# Mutations in a minibinder designed against a plastocyanin/azurin family protein

A histidine, followed directly by a tryptophan in a helical segment, marked the binding site on this target, a copper-binding protein of the plastocyanin/azurin family from the Bacteroidota/Chlorobiota group. The sequence used may represent one domain of the protein. All structures and outcomes here were computed rather than measured, so every effect on binding should be read as a prediction.

Target sequence: MANLSSKEGSPLTEYADTTVVEMKSEGIELSYSVTEIRAKAGDILLIRYKNESDMNHNIVLVREEADIRPVGIAALQAMGSDWVPEKEKERIIAHSALAYPGETVELTLEVPPPGTYPYICTYSAHWTQMQGRLISTE

Starting binder, 63 residues: YFFDAFKARLERLLASGGTAEALEALIEEFIREVANSGDVTDTELAFIILLDYLVRRYRRRSR

In silico complex, binder last:
Amino acid sequence: MANLSSKEGSPLTEYADTTVVEMKSEGIELSYSVTEIRAKAGDILLIRYKNESDMNHNIVLVREEADIRPVGIAALQAMGSDWVPEKEKERIIAHSALAYPGETVELTLEVPPPGTYPYICTYSAHWTQMQGRLISTE
Amino acid sequence: YFFDAFKARLERLLASGGTAEALEALIEEFIREVANSGDVTDTELAFIILLDYLVRRYRRRSR
């Protein structure tokens, strides 16, 4: 029967929990307005990111703390790929598009297994300060 | 070496009233040179961030 499928237009499955995070950057600070996201492993995470700053920003979710620097350094050679380094793709779980000032971008992902996953801005060298953590729980 | 050349080009651009777009392009060239030189240092990373603040300030004054 087509009971639950009649709710088309939802971004993902109607039977999985979806965590929606509204996140922004503003002013001169190299920061995300949300630096800790808690979500259940296997749920769908939708990050709606509004760049209200004067700088370009993105969101790059990496597998572990040790991936921050290699990904950030490699991004300096990835300006033509919106600062997302292909050669470090094994360290990257998901990434947003590059958000120019005033733009909103979205990032949707399945929350990875329980653990802590850094997300960083790889534009310029912003990752040295501009970080957050996704905390996945059972 | 390439820092001295960058500094001179930056000073000329700022003195001549160049566009913010020209300033961004100059900074991108510098970043490519830093990245291509190999071992990127914490000092270079901090300097790259300062250049982002410079662009933002310059855009405000160039409006």
């Amino acid at each position: 029967m087509a009971n639950l499928s009649s709710k088309e237009g939802s971004p993902l499955t109607e039977y999985a929990d979806t965590t929606v995070v509204e996140m922004k950057s503003e002013g001169i600070e190299l920061s995300y307005s949300v630096t800790e996201i808690r979500a259940k492993a296997g749920d769908i995470l939708l990050i709606r990111y509004k760049n209200e700053s004067d700088m370009n920003h993105n969101i790059v979710l990496v597998r572990e703390e040790a991936d921050i620097r290699p990904v950030g350094i490699a991004a300096l050679q990835a300006m033509g790929s919106d600062w997302v380094p292909e050669k470090e793709k094994e360290r990257i779980i998901a990434h947003s598009a590059l958000a120019y000032p005033g733009e909103t971008v979205e990032l949707t992902l399945e929350v990875p297994p329980p653990g802590t996953y850094p997300y960083i801005c790889t534009y310029s060298a912003h990752w040295t300060q501009m970080q957050g953590r996704l905390i996945s729980t059972e | 070496y390439f820092f001295d050349a960058f500094k001179a080009r930056l000073e000329r651009l700022l003195a001549s009233g160049g566009t913010a777009e020209a300033l961004e392009a100059l900074i991108e060239e510098f970043i490519r040179e830093v990245a291509n030189s190999g071992d990127v240092t914490d000092t270079e990373l901090a300097f790259i961030i300062l250049l982002d603040y410079l662009v933002r300030r310059y855009r405000r004054r160039s409006r």

The binder met the target through its second and third helices and the loop between them. Around target H126 and W127, the site offered nonpolar side chains (I28, L30, M55, I73, L76 and M79), polar ones (Q77, Y123 and S124) and the charged D54 and R69. A script chose the mutations, all of them in the binder. Each candidate was built from and compared with the best design so far, called the incumbent.

## 1. I27K

Binder I27, in helix 2, had no persistent contact with the target. With lysine in its place, the candidate scored about level with the starting design, which remained the incumbent. K27 only grazed target Y123. Other contacts were rearranged: the hydrogen bond to target Q77 passed from binder N36 to the backbone of A35, and binder L45 lost its packing on target I73. The gains and losses may have offset one another.

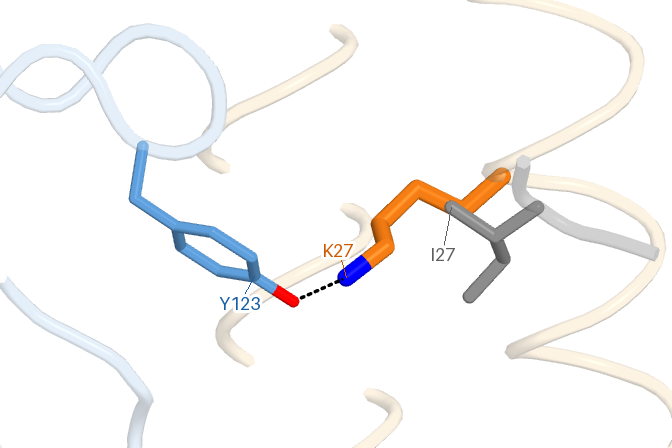
The I27K mutation beside target Y123, with the old side chain in gray, the new one in orange and target residues in blue. Here and below, any dashes link polar atoms that lie close in one sampled model; the description keeps to bonds found in a majority of the models.

## 2. D52E/R56V

In helix 3, D52 packed against target M55 and hydrogen-bonded to H126, while R56 lay against target D54 and M55. The double mutant was expected to bind about as well as the incumbent and was not kept. E52 preserved the aspartate's interactions, added a hydrogen bond to target S124 and packed on Y123 and H126. V56 touched only target D54, and binder I48 lost contact with target A125. A longer acid could apparently be accommodated at position 52, although its effect was not separated from that of the valine.

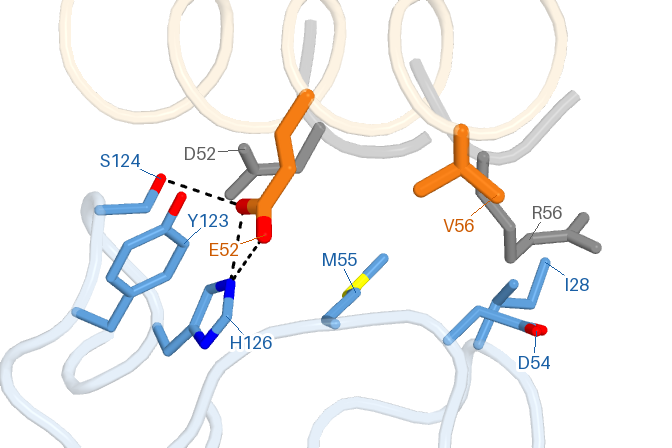
The D52E/R56V mutations with target I28, D54, M55, Y123, S124 and H126.

## 3. V40T

V40, in the loop between helices 2 and 3, rested on target I73 and L76. The threonine variant underperformed in silico and was dropped. T40 still touched I73, and its backbone hydrogen-bonded to target R69, but the L76 contact was gone. Binder D52 also lost its packing on target M55, and binder Y53 its hydrogen bond to the target I28 backbone. Threonine resembles valine with a hydroxyl in place of a methyl group, which probably suited this nonpolar patch poorly.

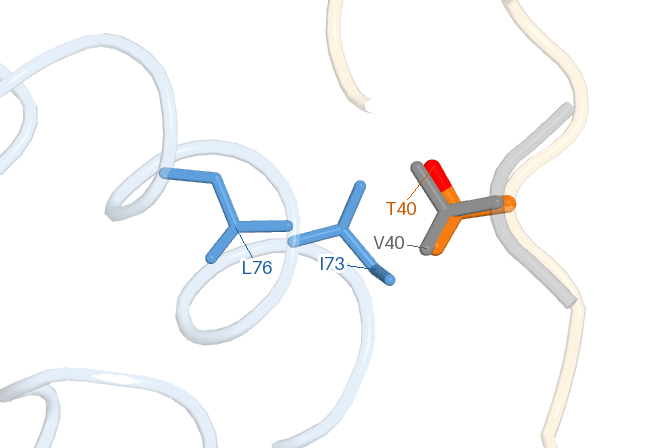
The V40T mutation with target I73 and L76.

## 4. V40F

The same valine, lying against target I73 and L76, was replaced with phenylalanine. This candidate scored far below the incumbent and was discarded. The complex could not be modeled reliably, so no contacts could be assigned to F40. Together with the threonine result, this suggested that the position needed a side chain both nonpolar and compact.

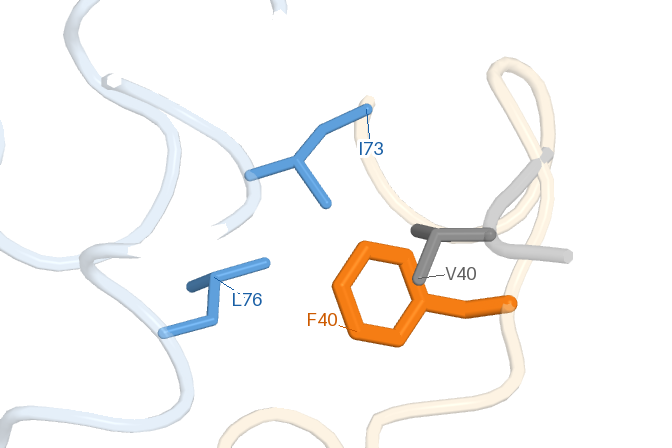
The V40F mutation with target I73 and L76.

## 5. R56V/R61A

R56 packed against target D54 and M55, whereas R61, near the end of helix 3, made no lasting target contact. The candidate outperformed the starting design in silico and became the incumbent. V56 retained the arginine's partners and also reached target I28, while A61 stayed clear of the target. Binder I48 lost its packing on target L76, and Y53 its hydrogen bond to the target I28 backbone.

A small hydrophobic side chain plausibly suited I28 and M55, particularly as the arginine had formed no salt bridge with D54. However, R56V had brought no net gain alongside D52E, and neither of the present mutations was tested alone, so the credit belonged to the pair.

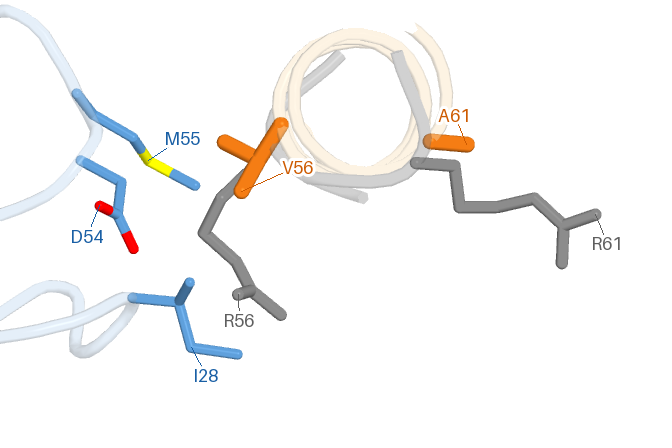
The R56V/R61A mutations with target I28, D54 and M55.

## 6. I27K

I27 still had no stable target partner when lysine was introduced again, now on the R56V/R61A background. This candidate was expected to be a stronger binder and took over as incumbent. K27 formed a hydrogen bond to target Y123, which it had merely brushed in the first candidate. As before, the backbone of binder A35 replaced N36 in bonding to target Q77. Lysine's long, amine-tipped side chain can make a polar contact that isoleucine cannot, but the benefit seemed to depend on the surrounding design letting that bond form.

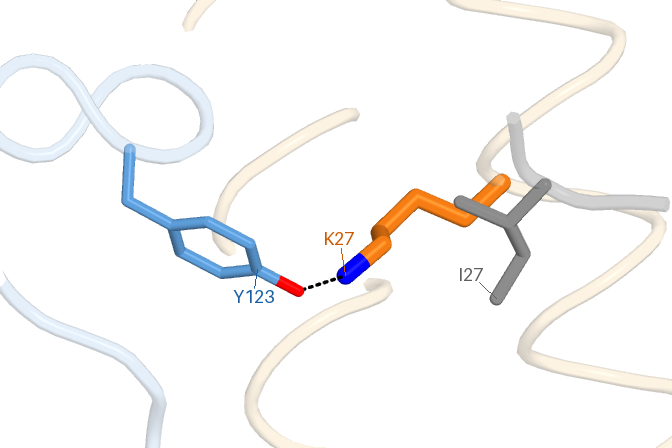
The I27K mutation on the R56V/R61A background, with target Y123.

## 7. N36A/R57L

N36, in helix 2, now had only marginal contact with target Q77, and R57, in helix 3, did not engage the target. Replacing both left the predicted binding essentially unchanged, and the incumbent stayed. A36 remained at the fringe of Q77, and L57 found no partner. The asparagine was probably dispensable because the binder's backbone already supplied the hydrogen bond to Q77.

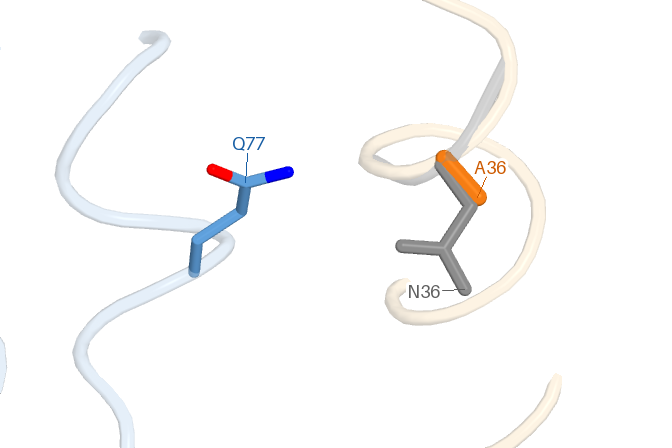
The N36A portion of the candidate, with target Q77.

## 8. E33R

E33, in helix 2, had no consistent target contact. Reversing its charge gave a candidate that scored on a par with the incumbent and was not adopted. R33 likewise stayed out of the interface, which probably explained why its charge mattered so little.

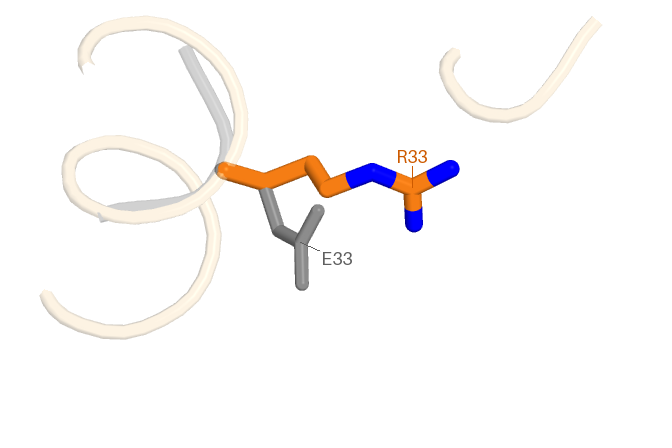
The E33R mutation, with no target residue near enough to be drawn.

## 9. A35G/L50Q

A35, in helix 2, packed on target L76 and Q77 and bonded to Q77 through its backbone. L50, in helix 3, had no regular target partner. The double mutant matched the incumbent in silico without displacing it. G35 lost the packing but kept the hydrogen bond, which requires no side chain, and Q50 remained outside the interface. The alanine's methyl group thus appeared to contribute little.

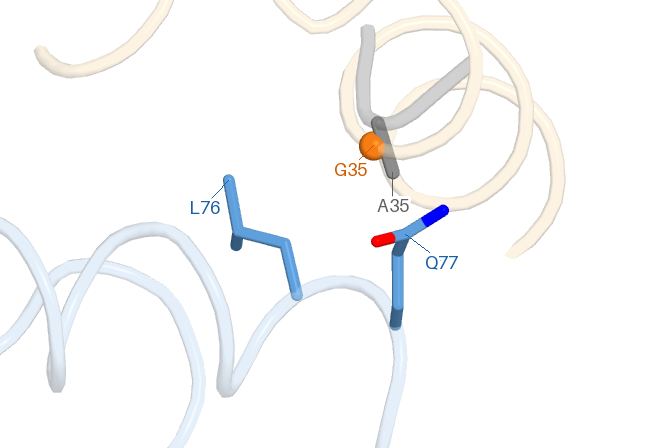
The A35G portion of the candidate, with target L76 and Q77.

## 10. V34F/R59F

V34, in helix 2, lightly touched target L76, and R59, in helix 3, lightly touched target D54. With phenylalanine at both positions, the candidate was expected to be a much weaker binder and was rejected. Neither ring made a sustained target contact. The loss of such faint contacts did not explain so large a drop. The added bulk may have disturbed the binder's own packing, but the effect could not be assigned to either mutation.

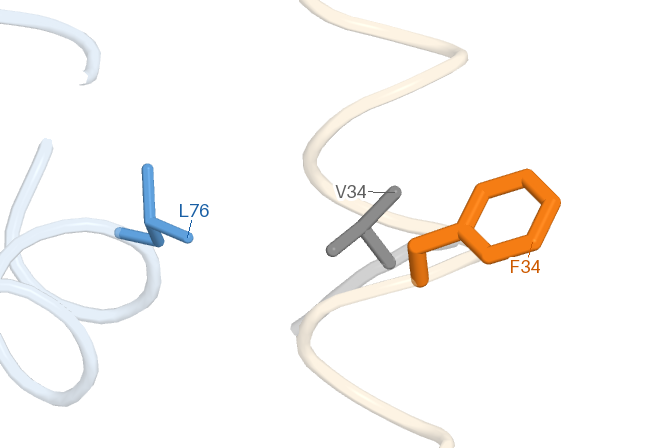
The V34F portion of the candidate, with target L76.

## 11. K27I/Y53F

K27 was hydrogen-bonded to target Y123, and Y53, in helix 3, packed on target I28, L30 and M55. The candidate scored below the incumbent and was not carried forward. F53 kept the tyrosine's packing, but the restored isoleucine at position 27 left Y123 without its bond. The bond to target Q77 also reverted from the binder A35 backbone to N36. Undoing the earlier I27K gain was the likeliest cause, although a cost from removing the tyrosine hydroxyl could not be excluded.

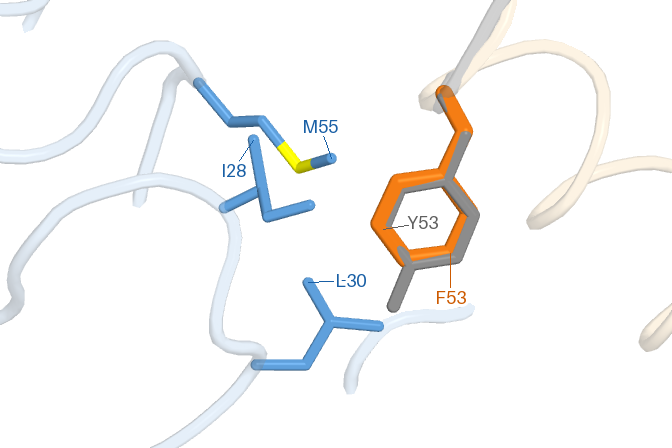
The Y53F portion of the candidate, with target I28, L30 and M55.

## 12. D39N

D39 lay in the binder's loop beside V40, without a steady target contact of its own. The asparagine variant performed much like the incumbent in silico and was set aside. N39 found no partner either, suggesting that the interface did not rely on a negative charge here.

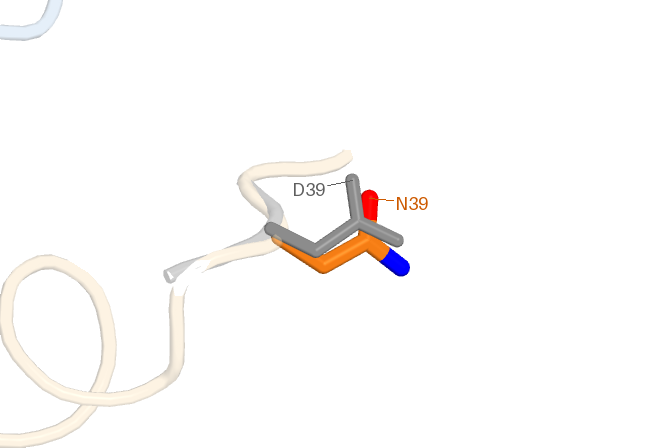
The D39N mutation, with no target residue within drawing range.

## 13. A35G

A35, with its packing on target L76 and Q77 and its backbone bond to Q77, was now changed to glycine alone. No appreciable difference in binding was predicted, and alanine was retained. G35 again preserved only the hydrogen bond. This supported the inference from A35G/L50Q that the methyl group was expendable.

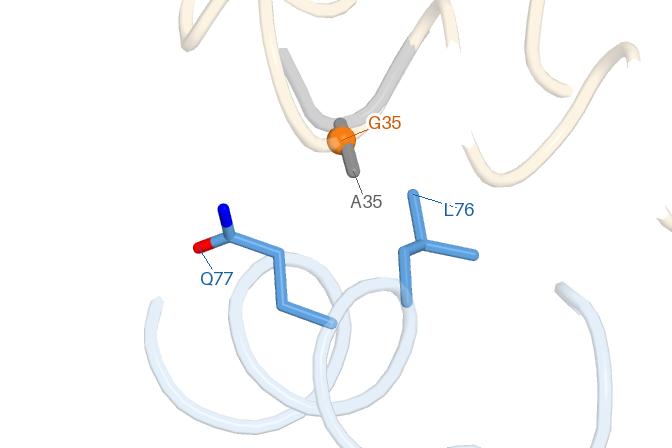
The single A35G mutation with target L76 and Q77.

## 14. D52L

In the incumbent, D52 packed on target M55 and hydrogen-bonded to both S124 and H126. The leucine variant underperformed by a wide margin in silico and was discarded. L52 packed on target L30, A125 and H126 without those bonds, and the binder shifted on the target. Binder K27 switched from target Y123 to S124, while binder I31 and A35 lost their packing on target M79 and L76, respectively. Leucine is close to aspartate in shape but has no side-chain hydrogen-bond acceptor, so the carboxylate had probably helped fix the binder's position.

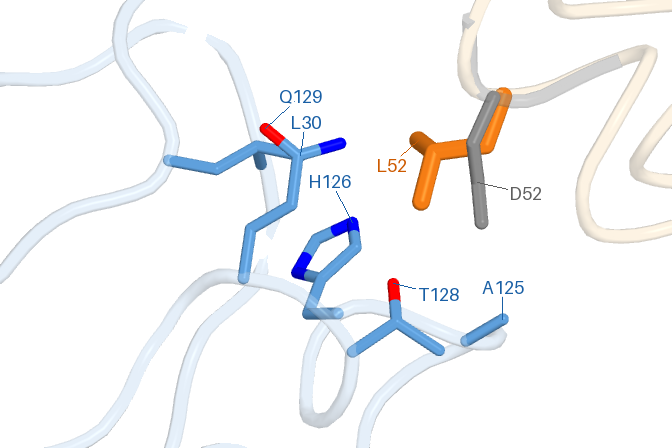
The D52L mutation with target L30, A125, H126, T128 and Q129, showing the incumbent superimposed on the candidate's pose.

## 15. A35I/D52M

These mutations replaced A35, which lay against target L76 and Q77, and D52, which touched target M55 and bonded to S124 and H126. The candidate scored far below the incumbent and was not kept. I35 maintained the packing but lost the backbone bond to Q77. M52 settled against target L30, A125 and H126 with no hydrogen bonds, and the binder again moved. Binder K27 lost its bond to target Y123, and the V40 backbone lost one to target R69. The resemblance to D52L pointed to the missing carboxylate, though A35I may have contributed.

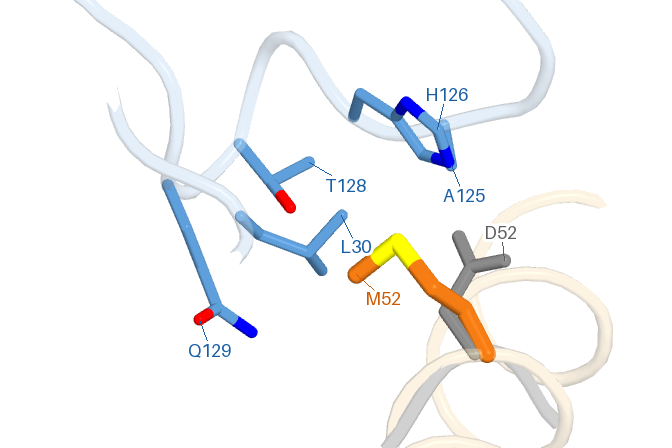
The D52M portion of the candidate with target L30, A125, H126, T128 and Q129, showing the incumbent overlaid on the candidate's pose.

## 16. A35Q/L45I

A35 contacted target L76 and Q77, while L45, in helix 3, spanned target A125, W127 and T128. The double mutant was expected to be a weaker binder, so the incumbent stood. Q35 packed on Q77 and bonded to its backbone but no longer touched L76. I45 kept only the W127 contact. Isoleucine branches closer to the backbone than leucine and may have covered this surface less well, but the two mutations were not tested separately.

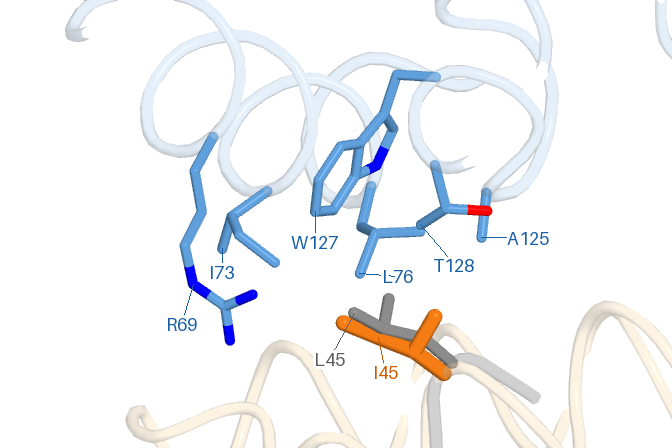
The L45I portion of the candidate, with target R69, I73, L76, A125, W127 and T128.

## 17. D42E/R60L

Near opposite ends of helix 3, D42 formed a salt bridge with target R69, and R60 formed one with target D54. The candidate scored about the same as the incumbent and did not replace it. E42 preserved the bridge to R69, whereas L60 simply packed against D54. The bridge at position 60 therefore seemed dispensable in this combination, perhaps because solvent-exposed ion pairs often add little net stability.

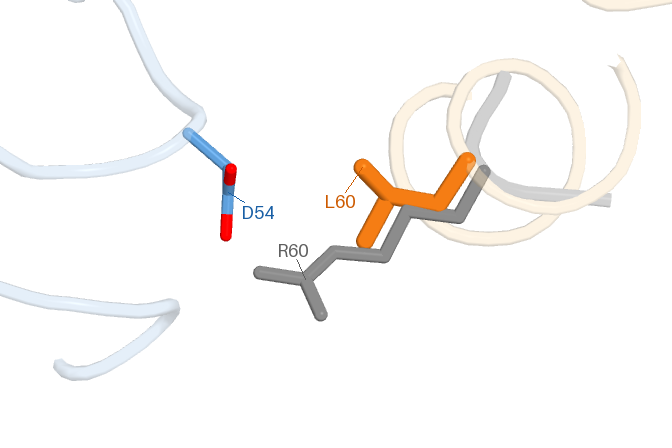
The R60L portion of the candidate, with target D54.

## 18. E28R

Binder E28, in helix 2, only skimmed target M79. The arginine variant was level with the incumbent in silico and was not retained. R28 packed against M79, plausibly through its long aliphatic portion, but this added contact brought no predicted benefit.

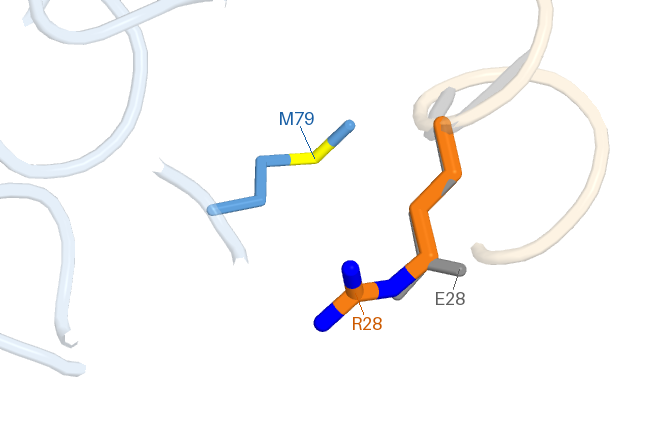
The E28R mutation with target M79.

## The final design and the target's preferences

The best design was candidate 6, carrying I27K/R56V/R61A. It scored far above the starting design, and its interface was modeled with confidence.

Final binder: YFFDAFKARLERLLASGGTAEALEALKEEFIREVANSGDVTDTELAFIILLDYLVVRYRRASR

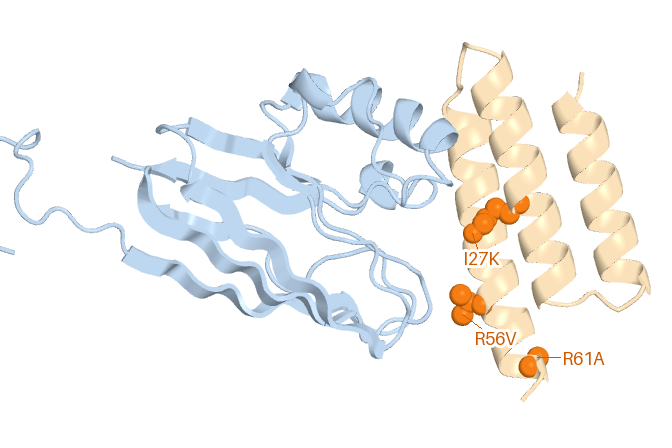
The whole final complex, with the target in pale blue, the binder in pale orange and the side chains that differ from the start as orange spheres.

The predictions favored an acid at binder position 52, hydrogen-bonded to target S124 and H126. Glutamate was tolerated in a double mutant, whereas both candidates with a hydrophobic residue there shifted and scored far lower. They also favored lysine at position 27, where it could bond to target Y123, and valine at position 56 against target D54 and M55, a gain seen only together with R61A.

Around these positions, the models favored well-fitted nonpolar side chains: binder V40 on target I73 and L76, binder L45 on target A125, W127 and T128, and an aromatic ring at binder position 53 on target I28, L30 and M55. Binder I31, I48 and I49 added further packing but were never varied. Alanine or glycine sufficed at position 35, whose backbone bonded to target Q77. Either acid at position 42 paired with target R69, while the salt bridge from binder R60 appeared optional.

The predictions argued against removing the acid at position 52, placing a polar or bulky residue at position 40, and introducing the combinations V34F/R59F or A35Q/L45I. Charge changes at the peripheral binder positions 28, 33 and 39 offered no predicted gain.